# Mutating a minibinder against a DUF6985 domain-containing protein

The target is a DUF6985 domain-containing protein from Neocallimastigaceae.

Target sequence: MTLIRDITKKNEYFLNGLIYCPFLEKDITVTIEEDADLVYAEKCANHLTNLDEKLINKICERISAYHQYMLSEWNDEFVKEINKKVPKDVSGRDILKYISQPELIIYEKPKEKKNDIGYTIAGLCSWEPEHGIDIILRNETLLYVGPSECLGSWADDDEYEVLY

Starting minibinder sequence: QRVFVFYFEFRGRDGRYILTIIIYVDDDDGDTTYDVEVVLREAGDDDYRPLFYRARYFDNREALLSFLDSFFKDVLRRYF

Every structure and effect on binding described here was predicted by computer, not measured.

## Design 1: Leu76Ile and Phe80Val

The binder's helical Leu76 lay against the target's Tyr13 and made a backbone hydrogen bond to Asn11, while terminal Phe80 grazed Lys10 and Asn11. Mutating them was predicted to be tolerated, and the starting design remained the parent sequence. Ile76 lost the hydrogen bond but reached Phe14 as well as Tyr13, perhaps an even trade. Val80 stayed peripheral.

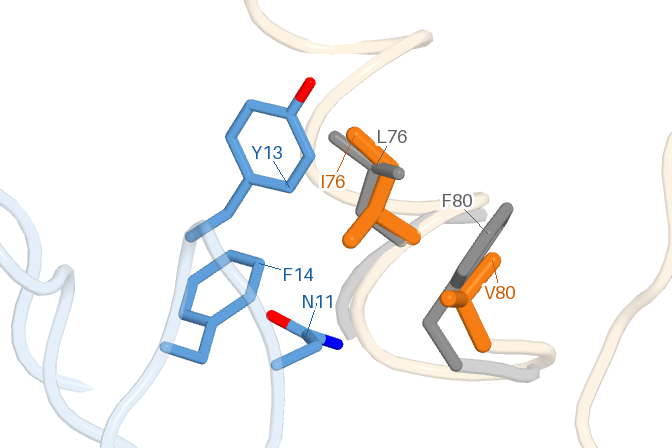
Leu76Ile and Phe80Val near Asn11, Tyr13 and Phe14, with old side chains gray, new ones orange and target residues blue. These views use one predicted model apiece and draw its polar contacts as dashes; a bond that most other predictions lack is treated as absent in the text.

## Design 2: Tyr53Phe and Phe71Ile

Tyr53, on the binder's fourth strand, made a backbone hydrogen bond to the target's His131, and helical Phe71 rested on Cys150. This pair was predicted to weaken binding. No reliable complex emerged. Removing a hydroxyl should spare a backbone bond, so the lost ring at 71 was the likelier cause.

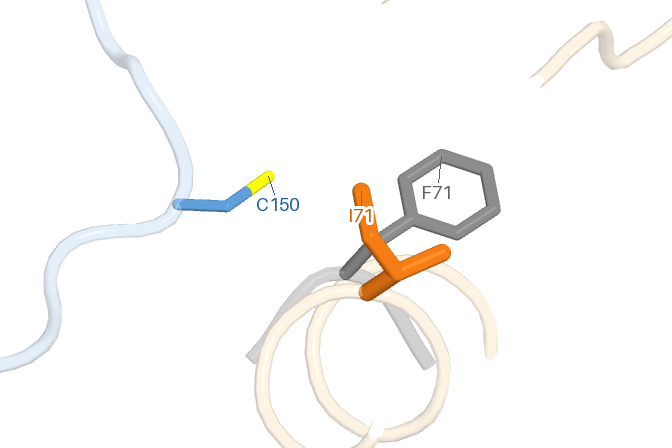
Phe71Ile beside the target's Cys150.

## Design 3: Tyr53Trp and Phe80Met

These mutations replaced the binder residue bonded to the target's His131 and the one brushing Lys10 and Asn11. Predicted binding was essentially unchanged. Trp53 only skimmed His131, and Met80 only skimmed Asn11, suggesting that neither original ring was essential.

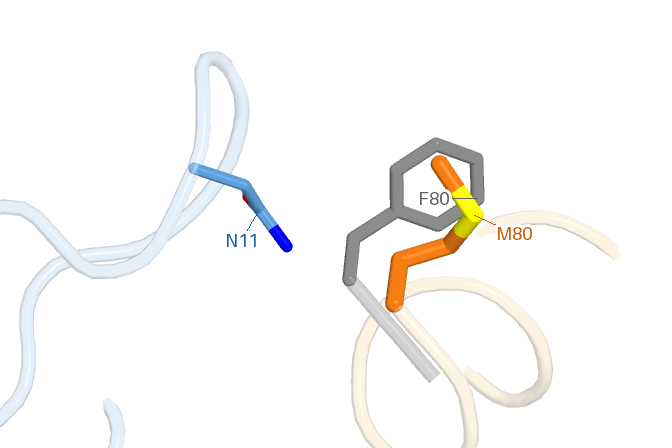
Phe80Met beside the target's Asn11.

## Design 4: Tyr53Ser and Arg77Ala

Tyr53, next to the target's His131, was shortened along with helical Arg77. That arginine packed against the target's Phe14, Thr31 and Ile105, formed a salt bridge with Glu103 and made a backbone hydrogen bond to Lys10. The design was expected to be a weaker binder. Its placement was uncertain, plausibly because alanine offers neither arginine's long packing surface nor its charge, though Ser53 may have contributed.

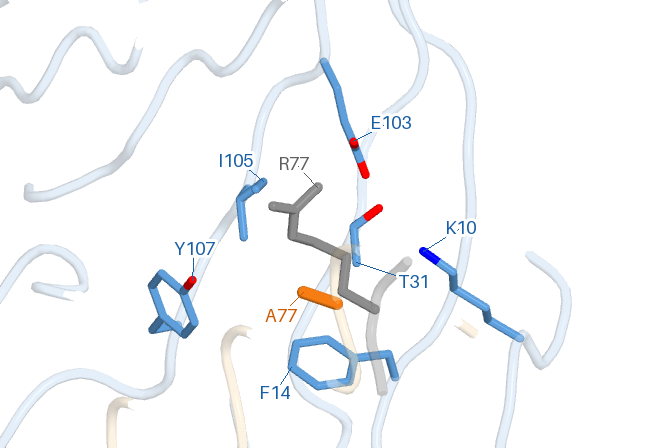
Arg77Ala among the target's Lys10, Phe14, Thr31, Glu103, Ile105 and Tyr107.

## Design 5: Val36Ala, Tyr53Arg and Leu65Ser

Val36 in the binder's third strand and Leu65 in its helix had no lasting target contact, whereas Tyr53 bonded to His131. The combination was predicted to be tolerated, without displacing the parent sequence. Ala36 and Ser65 made no steady contacts either, and Arg53 kept the backbone bond, which evidently did not require tyrosine.

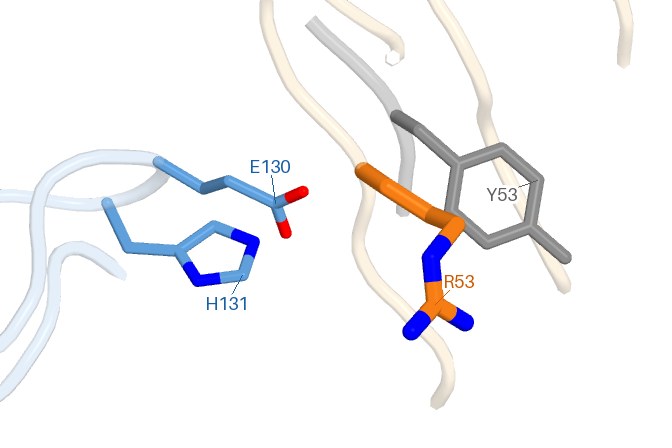
Tyr53Arg near the target's Glu130 and His131.

## Design 6: Tyr53Ala, Arg54Thr and Arg78Gln

Next to Tyr53 and its bond to the target's His131, the binder's Arg54 hydrogen-bonded to His131 and the Ser148 backbone, and met Glu149 through packing and a salt bridge. Helical Arg78 only grazed Ser148. Mutating all three was predicted to be damaging. The binder found no dependable position, possibly because threonine was too short to span the residues that Arg54 had reached.

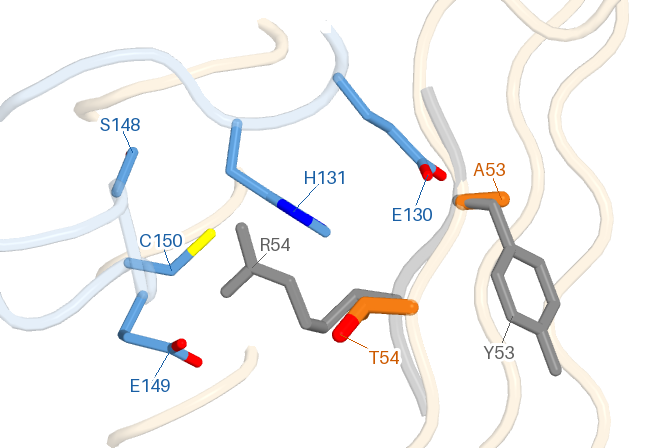
Arg54Thr and Tyr53Ala, overlaid on the parent sequence's pose, near the target's Glu130, His131 and Ser148 to Cys150.

## Design 7: Arg77His and Arg78Gly

The binder's Arg77 lay across the target's Phe14, Thr31 and Ile105 and paired with Glu103, while Arg78 hardly met Ser148. A weaker binder was expected from this pair. The complex could not be modelled with confidence. Histidine is shorter than arginine and usually uncharged, and glycine tends to loosen helices, so either could have been responsible.

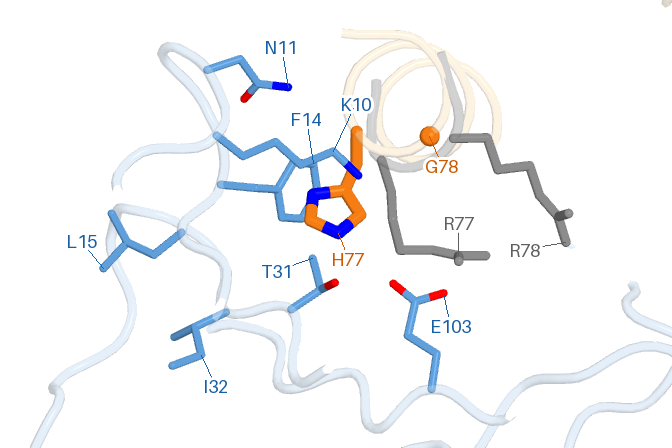
Arg77His and Arg78Gly, overlaid on the parent sequence's pose, near the target's Lys10, Phe14, Thr31 and Glu103.

## Design 8: Phe52Leu and Arg77Trp

Phe52, on the binder's fourth strand, rested on the target's Cys150, and Arg77 occupied the site around Phe14 and Glu103. These mutations were predicted to weaken binding. No trustworthy arrangement resulted. Tryptophan offers bulk but cannot form a salt bridge, a plausible explanation, although Leu52 was not tested separately.

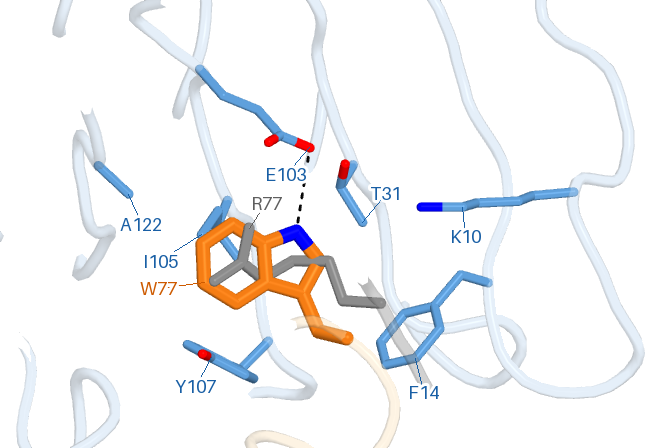
Arg77Trp among the target's Lys10, Phe14, Thr31, Glu103, Ile105 and Tyr107.

## Design 9: Phe67Trp and Leu76Ile

In the binder's helix, Phe67 packed against the target's Cys150, and Leu76 contacted Asn11 and Tyr13. The design was expected to be a much stronger binder and became the parent sequence.

Trp67 kept the Cys150 contact and added a hydrogen bond to the Glu149 backbone, something its ring NH can do and phenylalanine's side chain cannot. Ile76 lay against Tyr13 and Phe14, and Tyr53 gained a backbone bond to Glu130. Since Ile76 had brought no gain in design 1, Trp67 probably mattered more, though it was never tried alone.

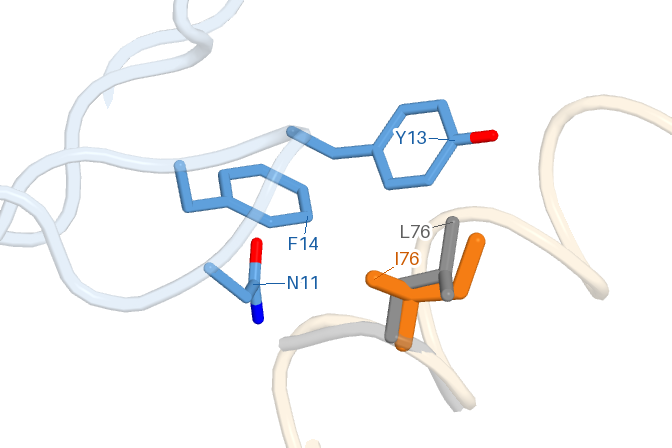
Leu76Ile beside the target's Asn11, Tyr13 and Phe14.

## Design 10: Arg16Asp, Tyr53Arg and Arg61Leu

The binder's Arg16, in the second strand, and helical Arg61 had no persistent target contacts. Tyr53 now made backbone bonds to the target's Glu130 and His131. The set was predicted to be highly damaging.

Arg53 formed a salt bridge with Glu130 and kept the His131 bond, and Arg56 gained a bridge to Glu159, while Phe52 lost its packing on His131. These contacts did not explain so large a drop. Asp16 and Leu61 made no steady contacts, but may have disturbed the fold or made the binder too negative for this acidic target.

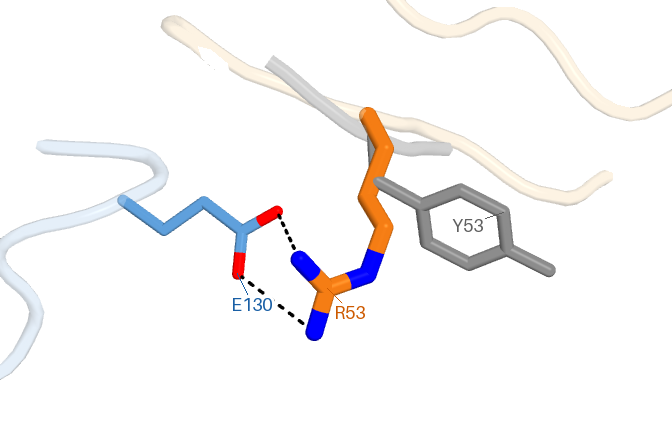
Tyr53Arg beside the target's Glu130.

## Design 11: Phe52Asn and Arg56Tyr

On the binder's fourth strand, Phe52 lay against the target's His131 and Cys150, and Arg56 formed a salt bridge with Glu149. The mutations were predicted to be tolerated, and the parent sequence stayed. Asn52 hydrogen-bonded to the Glu130 backbone, while Tyr56 both packed against Glu149 and hydrogen-bonded to it. These gains may have offset the lost contacts, including Arg54's bridge to Glu149.

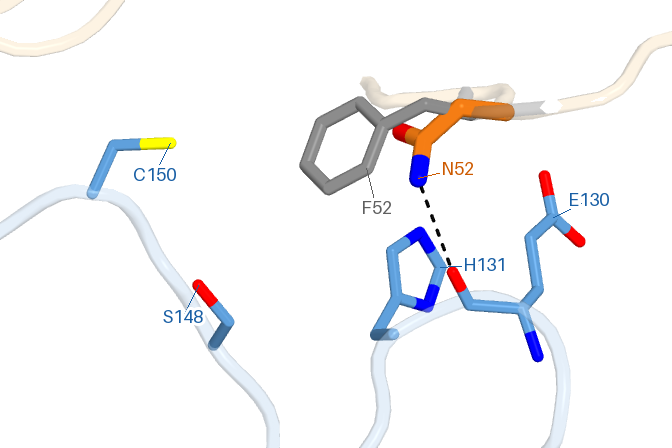
Phe52Asn near the target's Glu130, His131, Ser148 and Cys150.

## Design 12: Phe52Arg, Arg56Phe and Lys73Tyr

Besides Phe52, on the target's His131 and Cys150, this design replaced Arg56 and helical Lys73, which formed salt bridges with Glu149 and Glu33 respectively. It was expected to be a far weaker binder. No convincing complex formed. Unlike tyrosine, Phe56 had no hydroxyl to offer Glu149, but the three effects could not be separated.

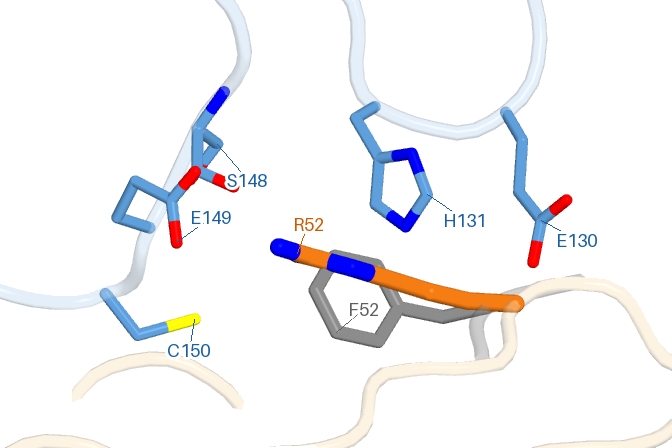
Phe52Arg, overlaid on the parent sequence's pose, near the target's Glu130, His131 and Ser148 to Cys150.

## Design 13: Leu51Met, Arg56Trp and Phe71Tyr

The binder's strand residue Leu51 brushed the target's Glu130, Arg56 paired with Glu149, and Phe71 sat on Cys150. Together, the mutations were predicted to weaken binding sharply. The binding geometry was left unresolved. Trp56 may have fitted poorly beside Glu149, or Tyr71's hydroxyl may have crowded the packing around Cys150.

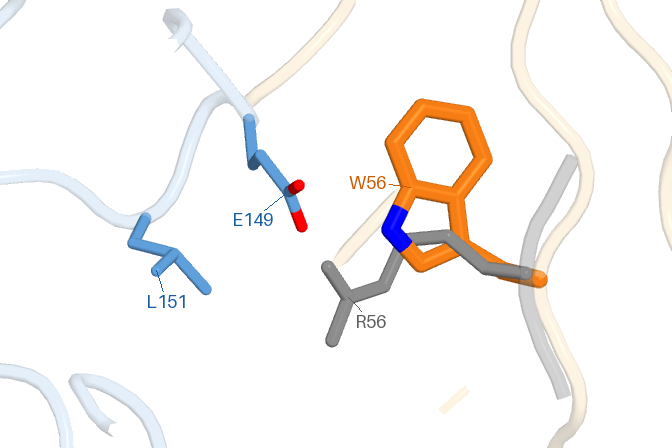
Arg56Trp beside the target's Glu149 and Leu151.

## Design 14: Tyr53Arg, Ala63Lys and Ser70Met

Tyr53 made backbone bonds to the target's Glu130 and His131. In the binder's helix, Ala63 had no steady partner, and Ser70 only grazed Cys150 and Leu151. The combination was predicted to be advantageous and became the parent sequence.

Met70 spread across the target's Tyr107, Cys150, Leu151 and Gly152, as a long, flexible, nonpolar side chain can. Arg53 packed on Glu130, formed a salt bridge with it and kept the His131 bond, while Lys63 made no lasting contact. Arg53 had appeared twice before without improvement, which pointed toward Met70 without isolating it.

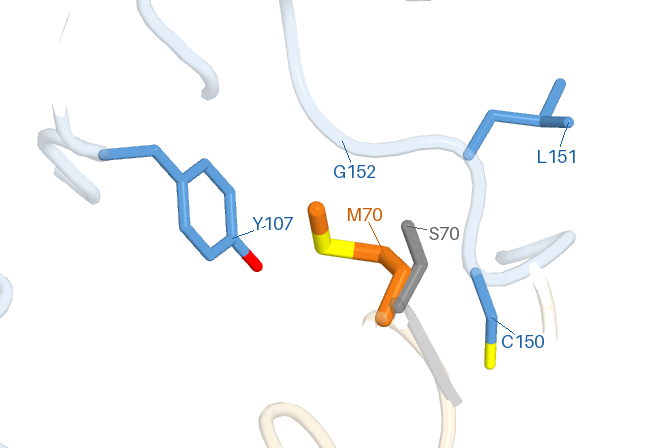
Ser70Met among the target's Tyr107, Cys150, Leu151 and Gly152.

## Design 15: Arg54Tyr and Lys73Ile

The binder's Arg54 engaged the target's His131, Ser148 and Glu149, the last through a salt bridge. Lys73 packed against Glu33 and formed a salt bridge with it. Their replacement was predicted to strengthen binding, and both mutations were carried forward.

Tyr54 kept the bond to the Ser148 backbone and lay across His131, Ser148, Glu149 and Cys150, while Ile73 met the rings of Phe14 and Tyr107. Elsewhere, the binder's Asp74 gained a hydrogen bond to Tyr107, Phe52 shifted from His131 and Cys150 to Glu130, and Arg77 lost its packing on Glu103 but kept the salt bridge. Broader packing apparently outweighed the lost charge pairs.

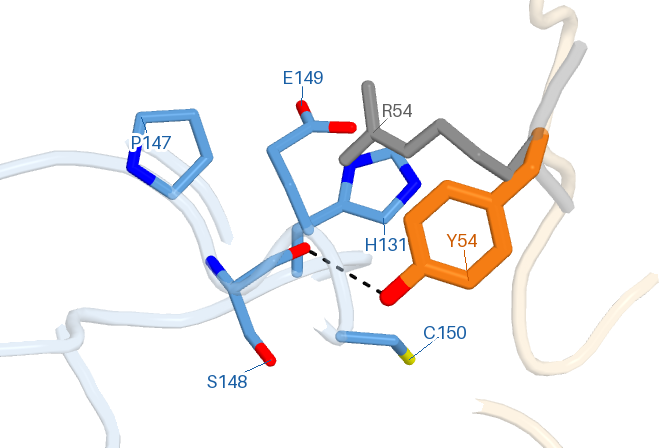
Arg54Tyr beside the target's His131 and Pro147 to Cys150.

## Design 16: Arg53Lys and Arg77Asp

The binder's Arg53 made backbone bonds to the target's Glu130 and His131 and a salt bridge with Glu130. Arg77 still lay across Phe14, Thr31 and Ile105, paired with Glu103. The outcome was predicted to be severely damaging. No reliable placement was found. Lys53 preserved its charge, whereas Asp77 would bring a short, negative side chain toward Glu103, making it the stronger suspect.

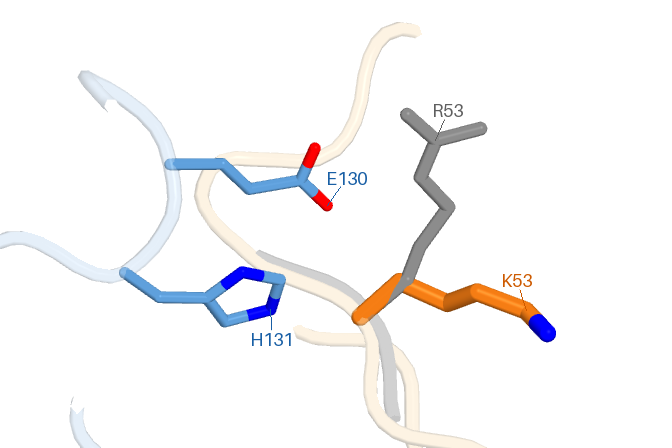
Arg53Lys, overlaid on the parent sequence's pose, near the target's Glu130 and His131.

## Design 17: Tyr54Met and Arg78Leu

The binder's Tyr54 covered the target's His131 and Ser148 to Cys150, while Arg78 just reached Ser148. A much weaker binder was expected. The modelled complex was unreliable, perhaps because methionine lacks the flat, hydrogen-bonding end that tyrosine and arginine share. However, Arg78 was also mutated in every design with threonine or methionine at 54, so its role remained open.

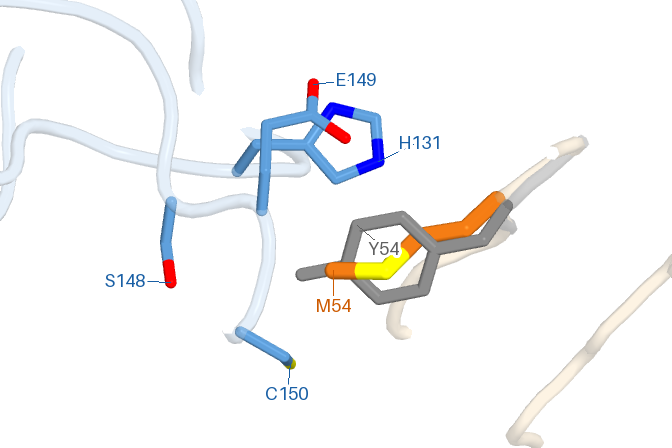
Tyr54Met, overlaid on the parent sequence's pose, near the target's His131 and Ser148 to Cys150.

## Design 18: Phe52Met, Lys63Phe and Met70Phe

In the parent sequence, Phe52 rested on the target's Glu130, Lys63 now formed a salt bridge with Glu159, and Met70 covered Tyr107 and Cys150 to Gly152. These mutations were predicted to weaken binding greatly. No well-defined complex remained. Phe63 could not keep the salt bridge, and a rigid ring at 70 may not have fitted where methionine could bend.

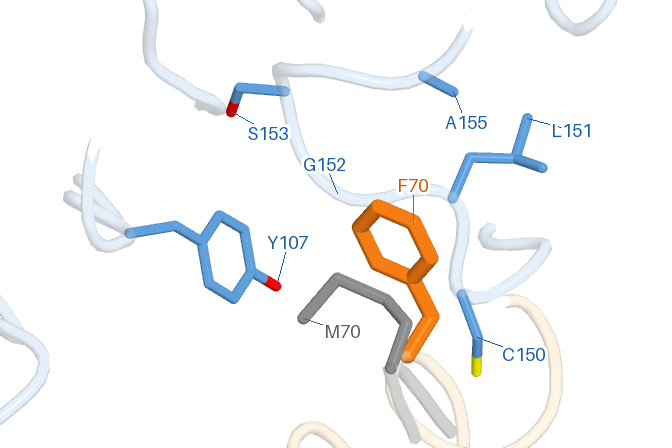
Met70Phe, overlaid on the parent sequence's pose, near the target's Tyr107 and Cys150 to Ser153.

## The resulting minibinder

Design 15 was the best overall, with a confidently modelled interface and far stronger predicted binding than the start. It carried Tyr53Arg, Arg54Tyr, Ala63Lys, Phe67Trp, Ser70Met, Lys73Ile and Leu76Ile.

Final sequence: QRVFVFYFEFRGRDGRYILTIIIYVDDDDGDTTYDVEVVLREAGDDDYRPLFRYARYFDNREKLLSWLDMFFIDVIRRYF

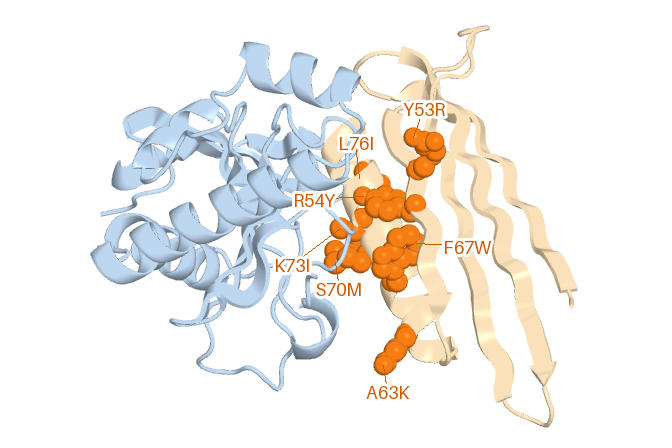
The whole final complex, with the target pale blue, the binder pale orange and side chains that differ from the start as orange spheres.

## What the target wants from a binder

The predictions favor surrounding the target's Ser148 to Gly152 loop with large side chains: tyrosine at binder position 54 and tryptophan at 67, both hydrogen-bonded to its backbone, plus flexible methionine at 70 and phenylalanine at 71. Further along the helix, they favor isoleucines at 73 and 76 against the target's Tyr13, Phe14 and Tyr107, with Asp74 bonded to Tyr107.

They also favor positive residues facing the target's glutamates, above all Arg77, which combined packing with a bridge to Glu103. Arg53, Arg56 and Lys63 paired with Glu130, Glu149 and Glu159, although tyrosine was tolerated at 56 alongside Asn52. Position 80 was permissive.

The predictions argue against replacing Arg77 or Phe71, placing threonine or methionine at 54, putting phenylalanine or tryptophan at 56, or stiffening 70 with a ring. Every design combined mutations, so these preferences are inferences about individual positions.